# A minibinder against a Sphingomonas chloramphenicol acetyltransferase

Target, chloramphenicol acetyltransferase from an unclassified Sphingomonas: MHSLALRRWLRERYRVDVGLYTYGCFDPWRMPGPLVIGRYCSIAKTVHSAPINHPIAAISTHPVLYERQFGVVDADLHYDSPQVIEDDVWIGHNAVILPGCRRIGRGSIIGAGAVVTRNVPRYAIVAGNPARVLRERFTPEVQAVLERSQWWQMDLAQLRDLVLRDPEFVFDPAGRAHVATAAGLASAA

Starting binder, 65 residues: MSKELLEEILEEFADYSDEEVEEKFIEVLPDRFSEEDPLKILRAYSEHEMQFKSLKDLFQYLKDQ

The predicted pose of the binder on its target:
Amino acid sequence: MHSLALRRWLRERYRVDVGLYTYGCFDPWRMPGPLVIGRYCSIAKTVHSAPINHPIAAISTHPVLYERQFGVVDADLHYDSPQVIEDDVWIGHNAVILPGCRRIGRGSIIGAGAVVTRNVPRYAIVAGNPARVLRERFTPEVQAVLERSQWWQMDLAQLRDLVLRDPEFVFDPAGRAHVATAAGLASAA
Amino acid sequence: MSKELLEEILEEFADYSDEEVEEKFIEVLPDRFSEEDPLKILRAYSEHEMQFKSLKDLFQYLKDQ
Repeated sequence: MHSLALRRWLRERYRVDVGLYTYGCFDPWRMPGPLVIGRYCSIAKTVHSAPINHPIAAISTHPVLYERQFGVVDADLHYDSPQVIEDDVWIGHNAVILPGCRRIGRGSIIGAGAVVTRNVPRYAIVAGNPARVLRERFTPEVQAVLERSQWWQMDLAQLRDLVLRDPEFVFDPAGRAHVATAAGLASAA
Repeated sequence: MSKELLEEILEEFADYSDEEVEEKFIEVLPDRFSEEDPLKILRAYSEHEMQFKSLKDLFQYLKDQ
């Protein structure tokens, strides 16, 4: 989960940049670069991603038209923008992340077997083929609280301190926020 | 990569701390591997990383395969 050496090797050799505490993506054959993955992601070992498409507007999609090695063109096709998987994303078994998806938002959940063809909003739960948003994990208000906390920037010791200090926030942020809102509404009583 | 290479690596790092192994891996080990070895090492790490406490555990696993 936290090898800096393997992360450096993955970044330099394969253009895959992985945040701390993320697991399941140290396989450039399944999840090739250019790819940036945040911290605390849970990625099933059967997940595949594809960062670029074959060009579809030419007479052929075959790599002879975009790779120099075949002796037909003088330049390789390059795709400079990485795919981005933000922090705290959970990607279930056998999900496929296609090039039309440039960004998977923080805190989102990708259902098992999903075929993700476009960007996924933060805190969204998506599933199916093509994947669709089923719902969000939290209301916009709770999402804002989580974003202000910046908890994914914490190391494990800091997270342990947070668990001890404010376990209701950690394990039930929605319930904690609802109690505060209900108390405000109940003021009319 | 050979079991002999993995044995040499494990012997060389036997007395190193986990942090020292991380530093030494960055500095010297990439040059000792063949072109195929990086992918094999990374895949083993990815498939079993919840079981490994250190790079030593990873190399021991690879040696035992």

The site comprises the target's N terminus (M1 to S3), the helix that follows (L4 to Y14), a loop from T22 to R30, and K45. All structures and binding outcomes here are computed, and none is an experimental finding. Each design is compared with its parent, the best design up to that point.

## Contacts from binder helices 2, 3 and 4

One would expect the design with E22->H, F25->I and M50->V to bind more weakly than the parent. In helix 2 of the parent, E22 hydrogen-bonds to target S3 and the backbone of L4 and A5, while F25 rests on target A5, L6 and W9. M50, in helix 3, touches target M1 and Y23. The variant cannot be placed reliably, so its contacts are unknown.

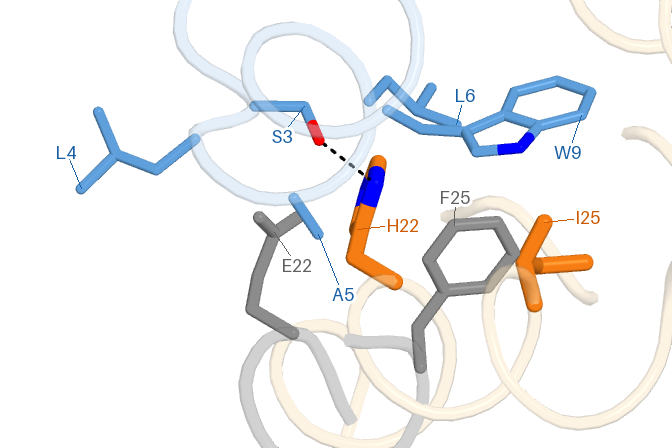
E22->H and F25->I beside target S3, A5, L6 and W9, with old side chains gray, new ones orange and target residues blue. These views use one predicted model apiece and draw its polar contacts as dashes; the text goes by what most predictions agree on, which may be fewer bonds.

Relative to the parent, L55->H with L58->E makes the predicted interaction far weaker. In helix 4, L55 lies against target L6 and L58 only grazes it. The new binding position is uncertain, but polar replacements may disturb the binder's own hydrophobic packing as well as this contact.

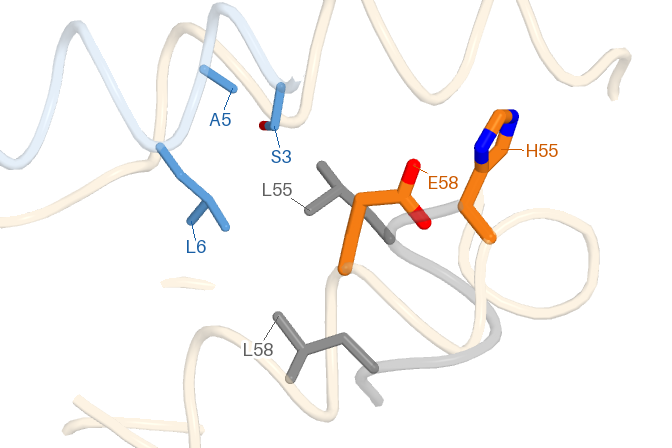
L55->H and L58->E near target S3, A5 and L6, with the variant laid onto the parent's pose.

The binder bearing L42->I and E49->D is predicted to engage the target less tightly than the parent. In helix 3, L42 nestles among target L6, L10, Y14, F26 and P28, and E49 hydrogen-bonds to the target backbone at M1 and G24. No dependable pose emerges, though isoleucine's earlier branching and aspartate's shorter reach could each spoil the fit.

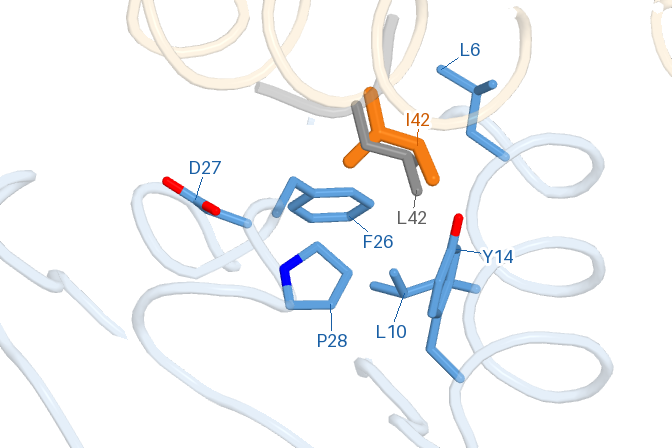
L42->I among target L6, L10, Y14, F26 and P28.

For I26->V with R43->L, predicted affinity goes down. The parent's I26, in helix 2, contacts target A5 and R8, and R43, in helix 3, forms a salt bridge with target D27. Valine is smaller and leucine cannot pair with a charge, but the pose is too uncertain to show which matters.

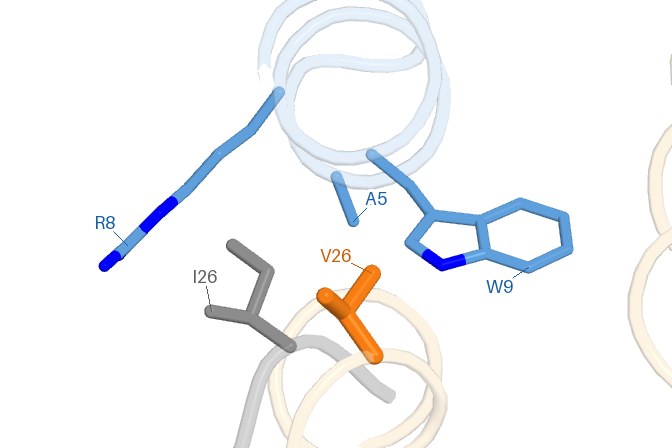
I26->V beside target A5, R8 and W9.

The combination of E22->A, F25->L and L58->N is expected to leave the binder less able to bind. Alanine lacks the carboxylate that E22 offers to the start of the target helix, leucine gives up the ring beside target W9, and asparagine makes helix 4 more polar. The placement is again unreliable, and the starting design remains the parent.

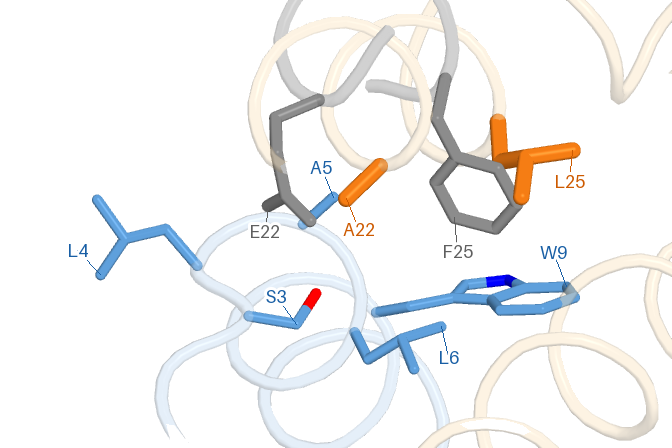
E22->A and F25->L near target S3, A5, L6 and W9, with the variant laid onto the parent's pose.

## Binder helix 3 and the target loop

One would expect the design with E36->S and S46->D, both in helix 3, to bind far more tightly than the parent. Position 36 has no steady target contact in either form. S46 hydrogen-bonds to the backbone of target F26 and to R30, whereas D46 bonds to the backbone of G24, C25 and F26 and forms a salt bridge with R30.

A carboxylate suits a loop that offers backbone NH groups next to an arginine. D46 is therefore the likelier source of the gain, although it is not tested alone. Both changes are carried forward.

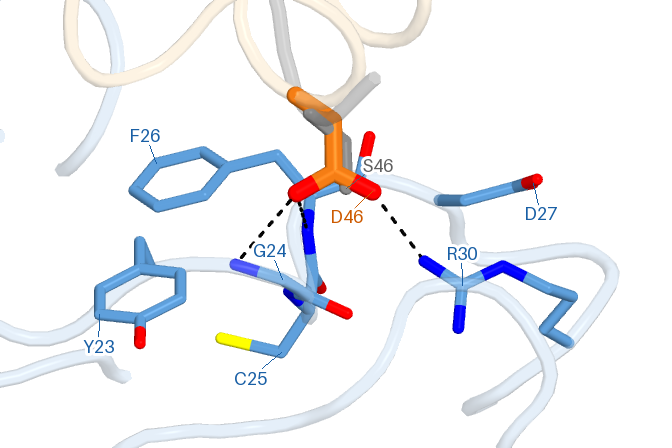
S46->D beside target G24, C25, F26 and R30.

## The surface around target W9 and Y23

Relative to the new parent, F25->W with I26->D in helix 2 weakens the predicted interaction. W25 keeps the contacts of phenylalanine with target A5, L6 and W9. D26 trades nonpolar contact with target A5 and R8 for a salt bridge to R8, but also comes close to target E12. Repulsion and lost packing may outweigh the new charge pair.

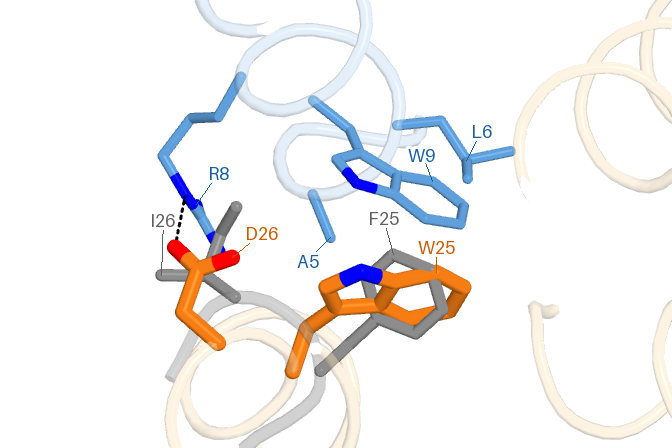
F25->W and I26->D against target A5, L6, R8 and W9.

The binder bearing I26->L, L42->F and E49->Q is predicted to engage the target more tightly than the parent. L26 lies on target R8 and W9, where isoleucine met A5 and R8. In this parent L42 touches target L10, Y14 and F26, while F42 reaches L6, W9, L10 and Y14. Q49 stays against target Y23 and gains a backbone-to-backbone hydrogen bond with M1, as does binder F52.

Fuller nonpolar cover of target W9 is a plausible explanation, but no single change can take the credit. All three pass into the next parent.

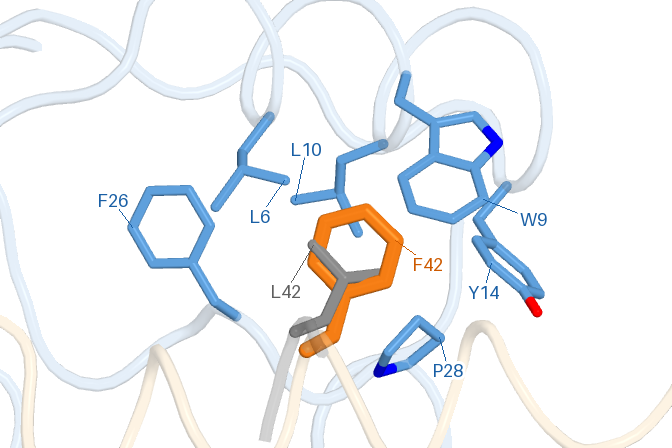
L42->F among target L6, W9, L10, Y14 and F26.

For P30->V in helix 2 with M50->F in helix 3, predicted affinity is about level. Neither original residue holds a steady contact in this parent. V30 reaches target W9 and F50 meets target Y23, but binder F33 loses touch with W9, which may offset the additions. The parent is retained.

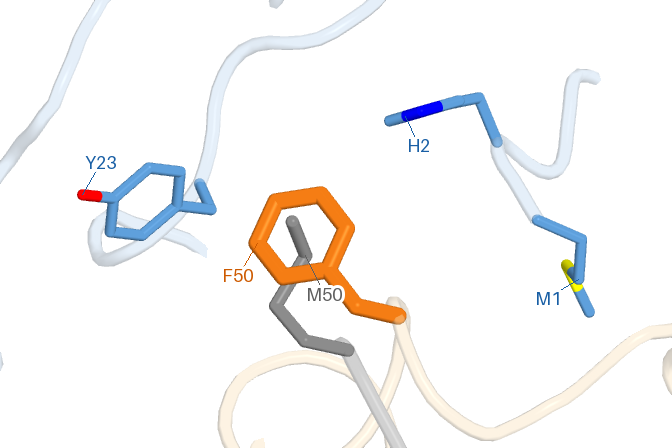
M50->F near target M1, H2 and Y23.

The pair P38->L and Y45->W, in helix 3, is expected to leave the binder far less able to bind. L38 keeps proline's contacts with target W9 and R13 but loses Y14. W45 still lies on target S3, L6 and F26, yet lacks the hydrogen bonds that Y45 makes to the backbone of M1 and S3. Binder I41 also separates from target W9. Loss of the tyrosine hydroxyl and added bulk may both contribute.

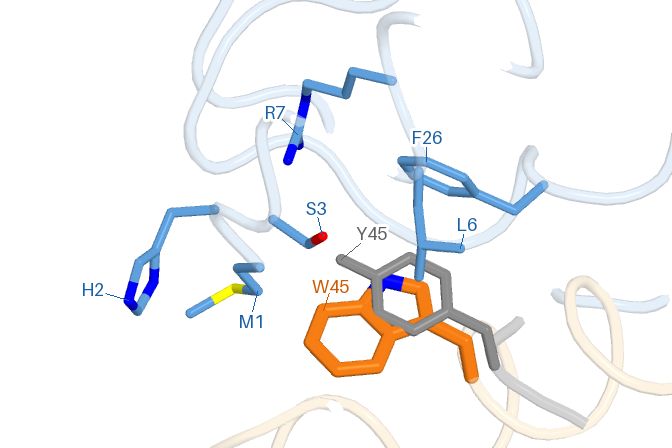
Y45->W beside target M1, S3, L6 and F26.

One would expect the design with L29->I, F42->W and Q49->W to bind far more weakly than the parent. Position 29, in helix 2, has no steady contact before or after, and W49 keeps the contacts of glutamine with target M1 and Y23. W42 gains target F26 but loses Y14. Binder P38 also leaves Y14, and binder E35 loses its salt bridge with target R13, suggesting that the larger ring displaces the start of helix 3.

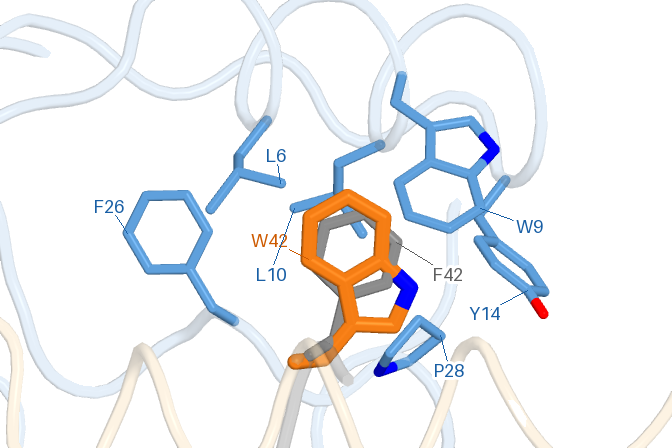
F42->W among target L6, W9, L10, Y14 and F26.

Relative to the parent, L26->D, L39->F and F42->W together make the predicted interaction far weaker. D26 gives up target W9 and again sits between the opposite charges of target R8 and E12. F39, in helix 3, adds target W29 to its contacts with Y14 and P28, and W42 adds target F26 and P28.

Binder E35 and P38 nevertheless lose the same partners as in the previous design. Tryptophan at 42 may be too large even though it touches more of the target.

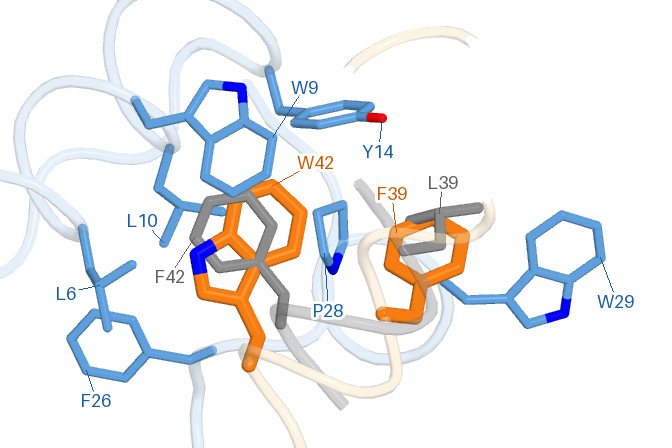
F42->W and L39->F near target W9, Y14, F26, P28 and W29.

The binder bearing P38->A and L39->R is predicted to engage the target about as tightly as the parent. A38 retains target W9 but no longer reaches R13 or Y14, and R39 exchanges target Y14 and P28 for W29. Either the lost contacts matter little or the effects cancel. The parent stays in place.

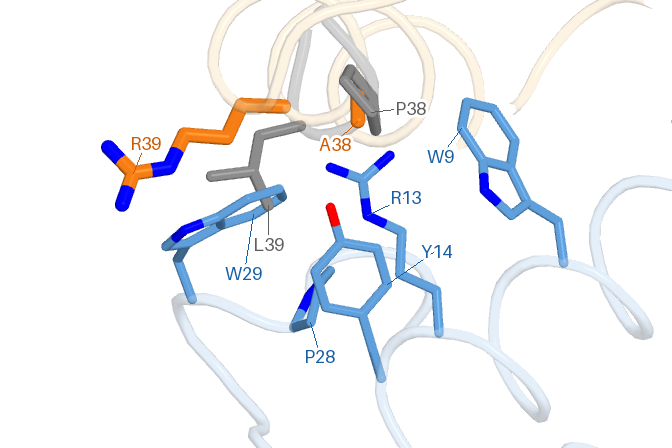
P38->A and L39->R near target W9, R13, Y14, P28 and W29.

For P38->A with M50->F, predicted affinity goes up. A38 again touches only target W9, and F50 settles against target Y23, where methionine had no steady contact. Binder Y45 gains a hydrogen bond to target R7, and binder D46 is no longer close to the like charge of target D27.

Ring-to-ring packing and alanine's preference for helices could both help. Each change has appeared with another partner without a gain, however, so the contacts do not settle the cause. Both are carried forward.

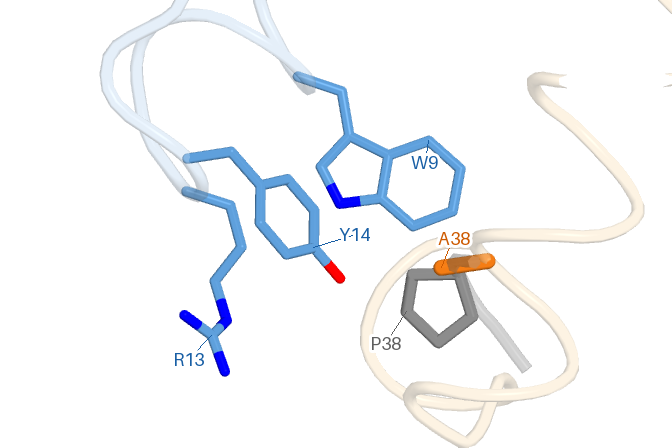
P38->A beside target W9, R13 and Y14.

## The target's N terminus and first helix

The combination of E22->D, E35->R and F42->S is expected to leave the binder far less able to bind. D22 preserves the hydrogen bonds to target S3, L4 and A5. At the start of helix 3, R35 replaces a salt bridge to target R13 with a like-charge encounter. S42 hydrogen-bonds to the backbone of target F26 but gives up L6, L10 and Y14, while binder F25, P30 and F33 all lose target W9. An underfilled hydrophobic site and charge repulsion are the probable costs.

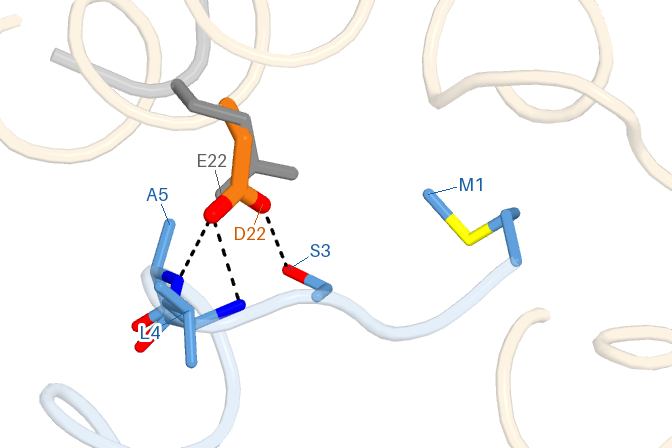
E22->D beside target M1, S3, L4 and A5.

One would expect the design with binder changes L6->A, D31->P and F52->L to bind about as tightly as the parent. Positions 6 (helix 1) and 31 (helix 2) have no steady target contact. In the loop after helix 3, L52 keeps the main-chain hydrogen bond to target M1, which needs no particular side chain, and adds some packing there. A new salt bridge between binder E47 and target K45 brings no evident net gain, and the parent is kept.

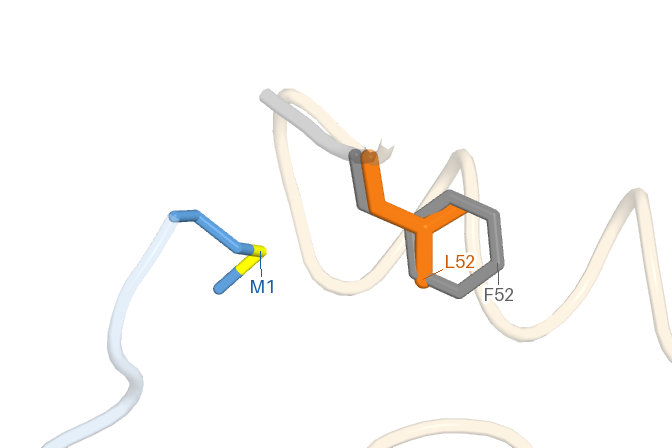
F52->L beside target M1.

## The resulting complex

The best design carries I26->L, E36->S, P38->A, L42->F, S46->D, E49->Q and M50->F. It has a confidently modelled interface and is predicted to bind far more tightly than the starting design.

Final binder: MSKELLEEILEEFADYSDEEVEEKFLEVLPDRFSESDALKIFRAYDEHQFQFKSLKDLFQYLKDQ

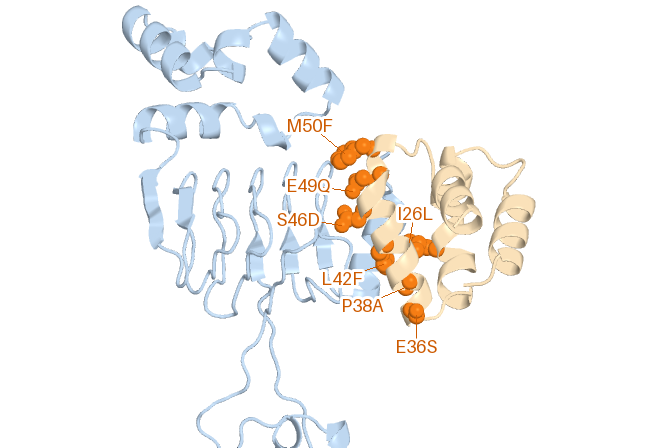
The whole final complex, with the target pale blue, the binder pale orange and side chains that differ from the start as orange spheres.

## What the target wants from a binder

The predictions favor a nonpolar face around target L6, W9, L10 and Y14. It centers on phenylalanine at binder position 42, supported by F25, L26, F33, I41 and a small residue at 38. Binder L55 covers target M1 and L6, and F50 supplies a ring for target Y23.

Around that face, the models favor polar groups with specific partners. These are aspartate at 46 for the target's G24 to F26 backbone and R30, tyrosine at 45 for its M1 and S3 backbone, and a carboxylate at 22 for the start of its helix. Binder E35 and R43 complement target R13 and D27, and glutamine at 49 accompanies a main-chain bond to target M1.

Because changes come in groups, the warnings are inferences. The predictions disfavor designs with tryptophan or serine at 42, tryptophan at 45, aspartate at 26, arginine at 35, or polar residues at 55 and 58. Extra contacts alone do not raise predicted affinity, and they appear least useful when neighboring side chains lose their own partners.